Student: The target is the DNA polymerase beta domain protein region from Methanoplanus limicola: MLNTAKKFSELIRLKFRDKIKDIIVFGSVARHEETEMSDIDILVITKISDFRLKHSIISEAFDMSIESGHYISVKVLDETEYQKKKYLSFFRNISADGIAV

The starting binder is an antibody Fv: VH: EVQLQESGPSLVKPSQTLSLTCSVTGDSITNDLWSWIRKFPGNKLEYMGYIYDESDRYYHPSLKSRISITRDTSKNQHYLQLSSVTTEDTATYYCANVEEGYWGEGTLVTVSA VL: DIVLTQSPATLSVTPGDSVSLSCRASQSVKPFVHWYQQKSHESPRLLIKYTRIRESGIPSRFSGSGSGTDFTLSINSVETEDFGMYFCQQNKKDPFTFGGGTKLEIK

Modelled complex:
């Protein structure tokens, strides 16, 4: 599952290039607690504020989920929105346990 | 926790302008699709439009000539104005961020003479 | 406009039944189909986003599937709190649109 997340990161960085700030795996895969039924939880932080970019990233995650047989659950925030939200418990847990890819 | 609350008149006369406020707490209203949706009698939902920022707005084509969606980021509020209303504009109005699943409680606006 | 056609319009069931609600789009909208529940006197509640991703706090008996133009919300073992209206919504193309709804009611 971590290898699938790395493939997703490579695809996203290739396709969207310098618009991507960070890609972070979190949840059970990041804690090495995943099962065959686990989702692959990924946070994508973009450099620009563009919901059409967000939708394109979500569409790529959907396509790769079909191809890989694992559910890629992606959350996309621009850097500004991430800085405003990082104090929330959900994002603090990502900071604690997440794996940059 | 994110909360949205609509406020404004519950009764508006035909030909007047309907003005509603959405107050948001628990999140900033910048860099996202802050939206207005209305529900007509008979359970039909219409996505009226959104504001992303001052240069990126969307309005439903059927409303484009009479709708305005604006914001005040210092008050963390966004606003709906719908001009030249008729009885066909009677609906429950929601402010929302549909992709994040945040919805206000809704406010019934009746357009009647 | 992308038309979302929900069927059936009304679905009468007994608690414990498993059901599937259909949403068909007039054009391809994958994965940008979302499912809402709305009970009387309440705001819409997001259940499933992006075809199949269950929103936080939504019971595991709810699931979504589909691709292209055909989308399904499944409820495994309906509970009494599940009765109400269900809407699909697409946000792939402006104008964003809702389906006409399916009423899930007790038999």

Where does it sit?

Tutor: On a mostly helical face, with F51, H55, I58 and F62 among charged residues such as K54 and E81. Binder residues are marked heavy or light and numbered sequentially along each chain; unmarked residues are the target's. All structures and binding outcomes here are computed, not measured. Each mutant is compared with the parent, the best design so far.

Student: Heavy E99 and E100 form salt bridges with K54, light F32 lies against H55 and S59, and light I53 grazes S73. Is heavy E99R/E100P with light F32H/I53Y tolerated?

Tutor: No, predicted affinity falls sharply, and no reliable pose emerges. Removing both acids and putting arginine near K54 is a plausible cause.

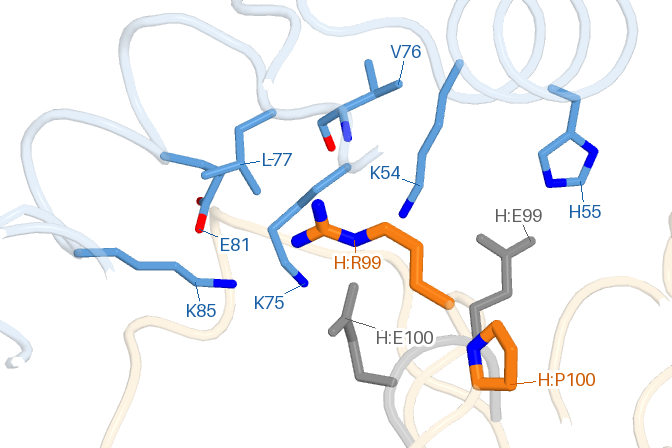
Heavy E99R/E100P laid onto the parent's pose near K54 and H55, with old side chains gray, new ones orange and target residues blue. In every panel, a dashed line is a polar contact in that particular model; the text follows the consensus of the predictions, so the two can differ.

Student: Heavy D56 pairs with R52, and light N91 brushes H55. What happens to binding with heavy D56S and light N91Y?

Tutor: It is predicted to stay roughly unchanged. The salt bridge goes while the tyrosine packs against H55, so the two may offset each other.

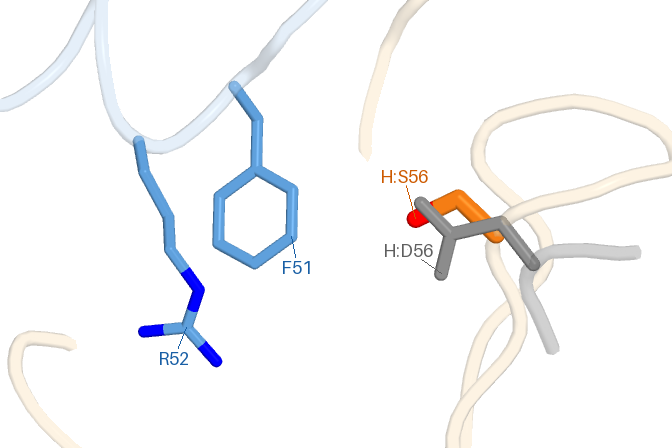
Heavy D56S beside F51 and R52.

Student: Heavy L33 rests on F51, and light K30 on F62. Is binding enhanced by heavy L33I with light K30Y?

Tutor: No, the prediction is diminished binding, with an uncertain pose. Earlier branching or a bulky ring may fit these aromatics poorly.

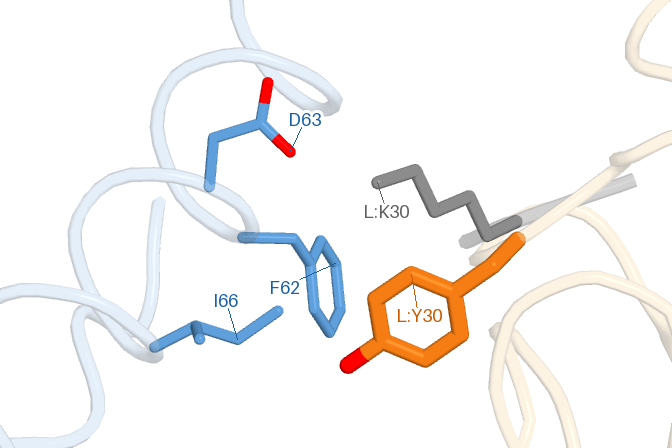
Light K30Y near F62, D63 and I66.

Student: Heavy Y52 hydrogen-bonds to S49 and the D50 backbone. Light R52 touches F62, S65 and Y71. Is heavy Y52H with light R52F tolerated?

Tutor: No, modelled affinity drops, and the placement is unreliable. Histidine has less reach and phenylalanine cannot hydrogen-bond, so either could be responsible.

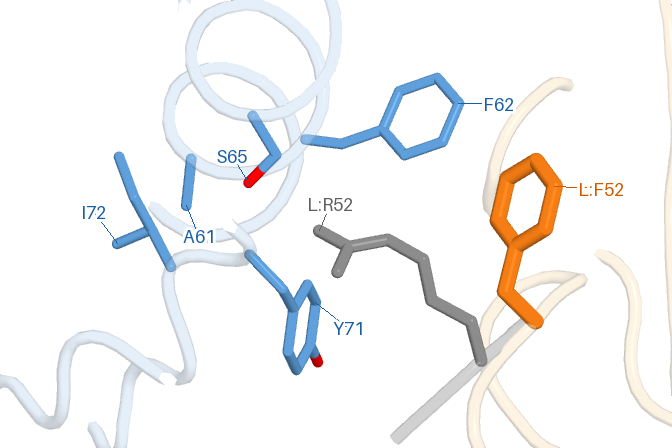
Light R52F near F62, S65 and Y71.

Student: Heavy Y50 packs against F51. What happens with heavy Y50N?

Tutor: Predicted binding gets much weaker, with no dependable pose. This mutation stands alone, so the tyrosine matters, probably because asparagine is too small and polar to cover F51.

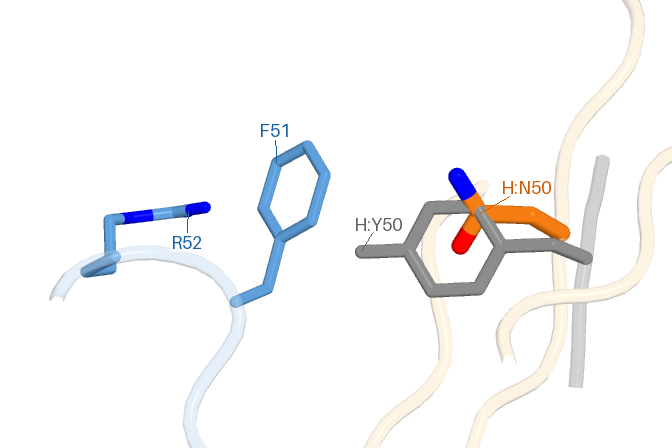
Heavy Y50N beside F51 and R52.

Student: Light I53 only skims S73. Does light I53E enhance binding?

Tutor: Yes, the prediction improves, and this becomes the parent. The glutamate packs against Y71 and hydrogen-bonds to it, likely suiting a polar edge that isoleucine could not use. Heavy Y50 also gains a hydrogen bond to R52, though heavy D27 loses its salt bridge to K85.

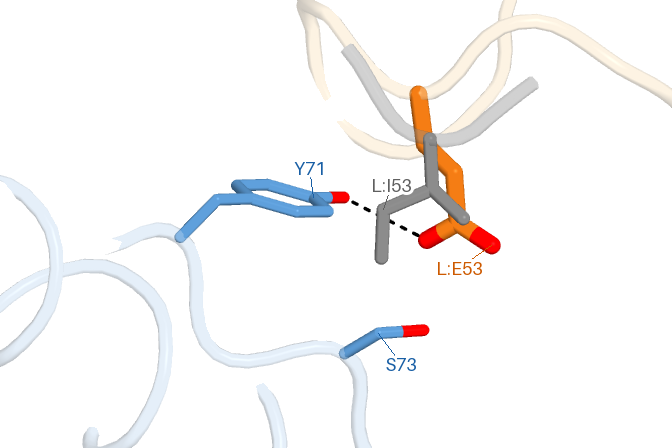
Light I53E beside Y71 and S73.

Student: Light F32 now covers H55, I58 and S59, while light N91 is just within reach of H55. Is light F32W/N91K tolerated?

Tutor: No, expected affinity plunges, and the pose is unresolved. Tryptophan may crowd the helix, or lysine may be unwelcome near H55.

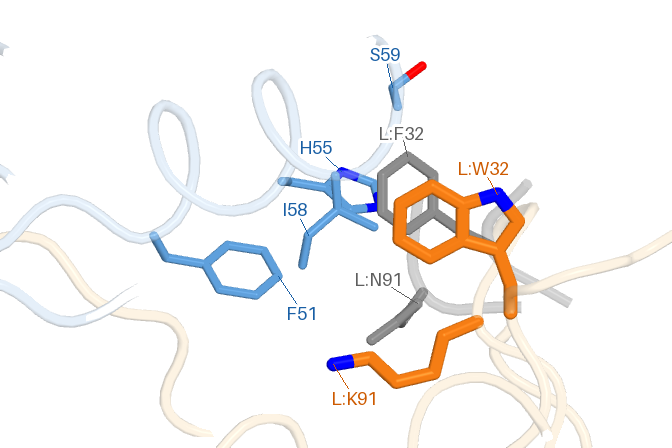
Light F32W/N91K near F51, H55, I58 and S59.

Student: Light Y50 leans on I58, and light F96 grazes F51. What happens with light Y50L/F96V?

Tutor: Computed binding gets weaker. Leucine still meets I58, but valine has no lasting target contact, and heavy E99 loses its bridge to K54. The smaller side chains may support the interface less well.

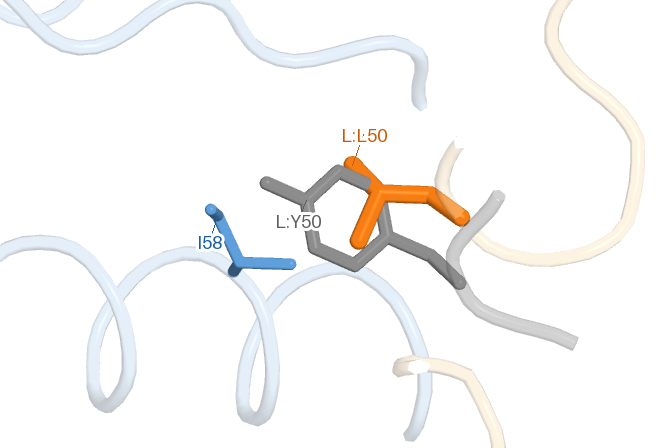
Light Y50L beside I58.

Student: Heavy Y50 contacts F51 and R52, while light R52 spans F62 and Y71. Does heavy Y50H with light R52Y enhance binding?

Tutor: No, it is predicted to diminish. Histidine keeps F51 but loses the hydrogen bond, and tyrosine keeps F62 but loses Y71. Each seems to do only part of the old job.

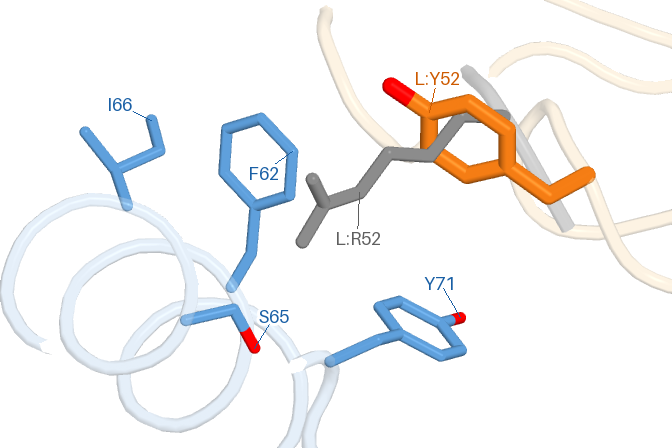
Light R52Y near F62 and Y71.

Student: Heavy D27 brushes K85, heavy Y50 meets F51 and R52, and light P31 and F32 line the helix around S59. Is heavy D27T/Y50F with light P31L/F32A tolerated?

Tutor: No, modelled affinity falls steeply, without a credible pose. Alanine removes a ring from the helix and phenylalanine lacks tyrosine's hydroxyl, but the causes cannot be separated.

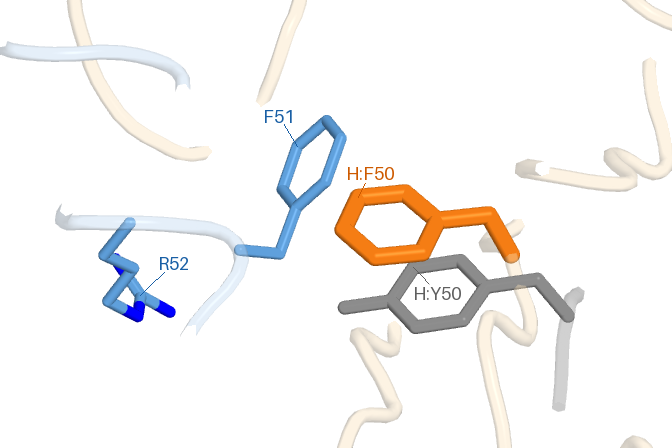
Heavy Y50F beside F51 and R52.

Student: Heavy Y52 covers S49 through F51, light F32 and Y50 share I58, and light R52 reaches F62 and Y71. What happens with heavy Y52L and light F32L/Y50L/R52V?

Tutor: Predicted binding gets far weaker, and the pose is uncertain. Smaller aliphatic side chains probably cannot fill the space left by three rings and an arginine.

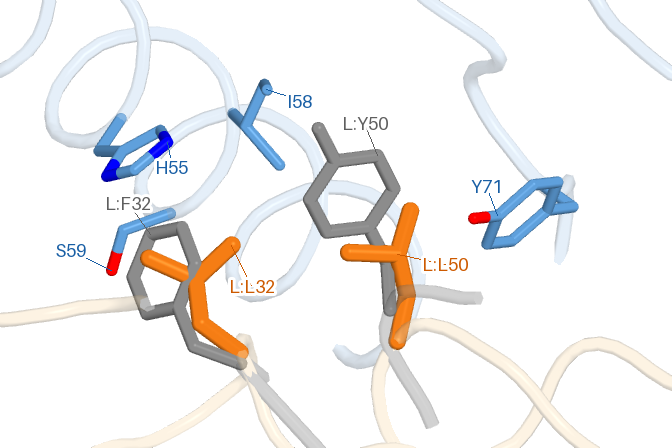
Light F32L/Y50L near H55, I58, S59 and Y71.

Student: Does light Y50E, at that I58 contact, enhance binding?

Tutor: No, the prediction is essentially unaltered. Glutamate still packs against I58, suggesting that this contact needs no ring. It also hints that light F96V contributed to the earlier loss with light Y50L.

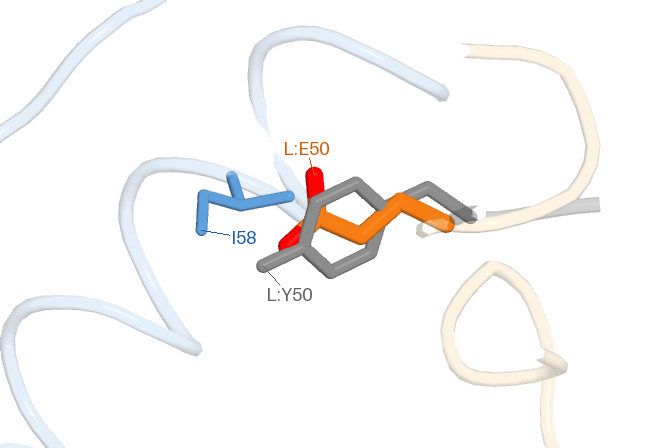
Light Y50E beside I58.

Student: Light R52 lies across F62 and Y71, and light F96 skims F51. Is light R52K/F96L tolerated?

Tutor: No, computed affinity drops heavily, leaving no trustworthy pose. Keeping the charge is not enough here; arginine's flat tip or the phenylalanine's bulk may be needed.

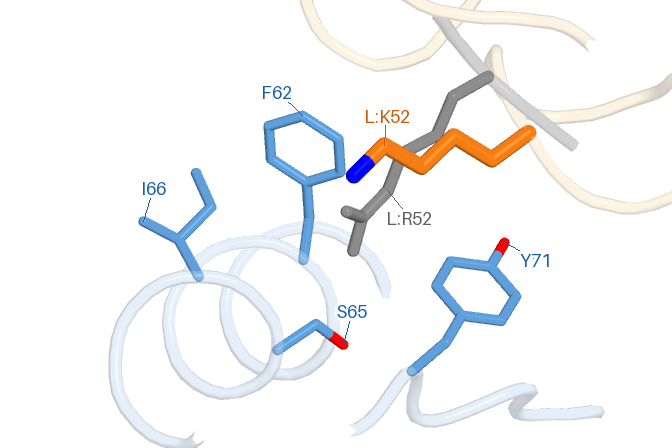
Light R52K near F62 and Y71.

Student: Heavy D56 now grazes F51, light K30 meets F62 and D63, and light F32 and Y50 flank I58. What happens with heavy D56E and light K30P/F32N/Y50I?

Tutor: Binding is expected to be much weaker, and the placement is unclear. Losing the D63 salt bridge and the ring over the helix could both contribute.

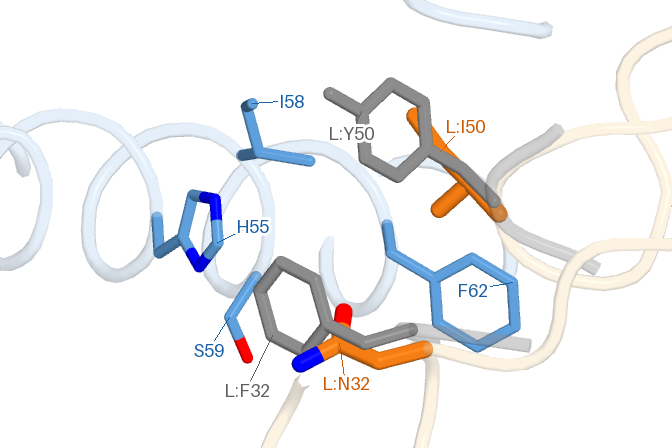
Light F32N/Y50I laid onto the parent's pose near H55, I58, S59 and F62.

Student: Heavy T30 rests against K84, and heavy N31 hydrogen-bonds to S49. Does heavy T30S/N31R enhance binding?

Tutor: Yes, predicted binding is enhanced, and both mutations carry forward. Serine hydrogen-bonds to E81, arginine packs against S49, and heavy D27 and S28 engage K84. The richer polar network may explain the gain.

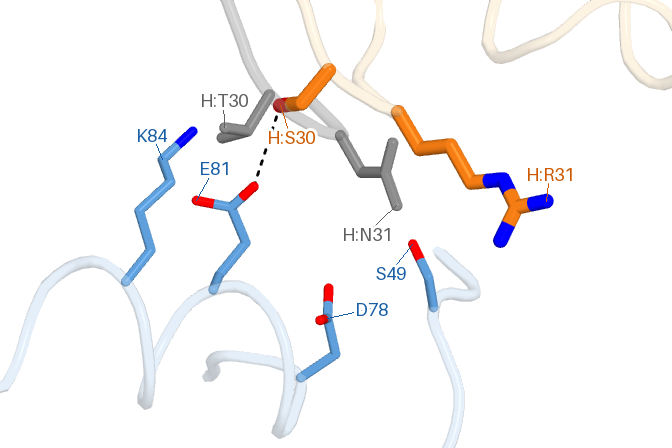
Heavy T30S/N31R near S49, D78, E81 and K84.

Student: Heavy Y52 holds S49 through F51, light N91 brushes H55, and heavy D53 and light V33 have no lasting target contact. Is heavy Y52D/D53E with light V33L/N91D tolerated?

Tutor: Yes, and predicted affinity even improves, making this the parent. The pose shifts: heavy D52 lets go, and heavy E53 takes over the hydrogen bonds to S49 and the backbone of D50 and F51. Light D91 packs against F51 and H55, while light L33 stays off the target. Heavy R31 gains salt bridges to D78 and E81, although heavy S28 and S30 lose their hydrogen bonds and heavy Y50 leaves F51. Better polar pairing is a likely reason, but no single mutation can take the credit.

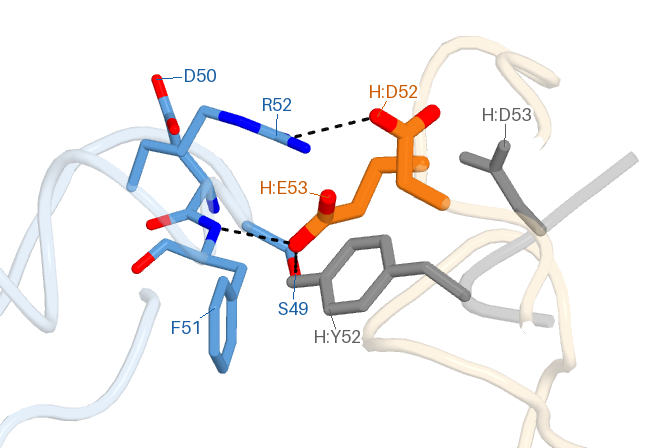
Heavy Y52D/D53E near S49, D50, F51 and R52.

Student: Which design is best overall?

Tutor: That last mutant, predicted to bind far better than the start, with a confidently modelled interface. It carries heavy T30S/N31R/Y52D/D53E and light V33L/I53E/N91D: VH: EVQLQESGPSLVKPSQTLSLTCSVTGDSISRDLWSWIRKFPGNKLEYMGYIDEESDRYYHPSLKSRISITRDTSKNQHYLQLSSVTTEDTATYYCANVEEGYWGEGTLVTVSA VL: DIVLTQSPATLSVTPGDSVSLSCRASQSVKPFLHWYQQKSHESPRLLIKYTRERESGIPSRFSGSGSGTDFTLSINSVETEDFGMYFCQQDKKDPFTFGGGTKLEIK

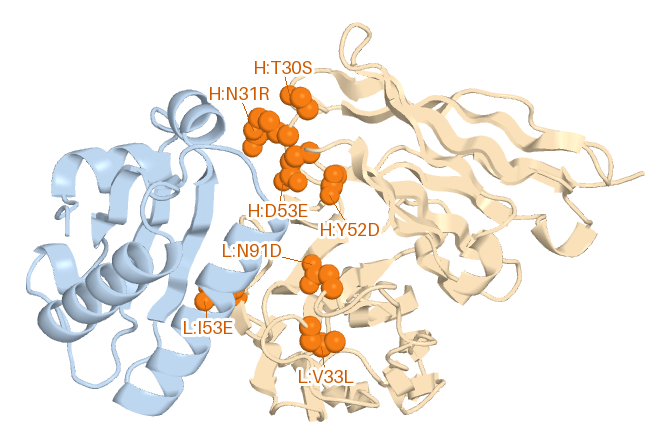
The final complex, with the target pale blue, the binder pale orange and side chains that differ from the start as orange spheres.

Student: So what does this target want from a binder?

Tutor: The predictions favor a packed center with matched polar edges. In the center, keep heavy L33 and light F96 against F51, light F32 over H55, I58 and S59, and light K30 and P31 against F62. Keep tyrosine at heavy 50, finally hydrogen-bonded to R52, and arginine at light 52, against Y71 and D39.

Around that, they favor acids at heavy 99 and 100 for K54, arginine at heavy 31 for D78 and E81, and glutamates at heavy 53 for the S49 loop and light 53 for Y71 and S73. Light 50 has some freedom, accepting glutamate.

Avoid a small polar residue at heavy 50, and be wary of removing the acids near K54 or replacing light F32 or light R52. Only the heavy 50 warning rests on a lone mutation; the others come from combinations.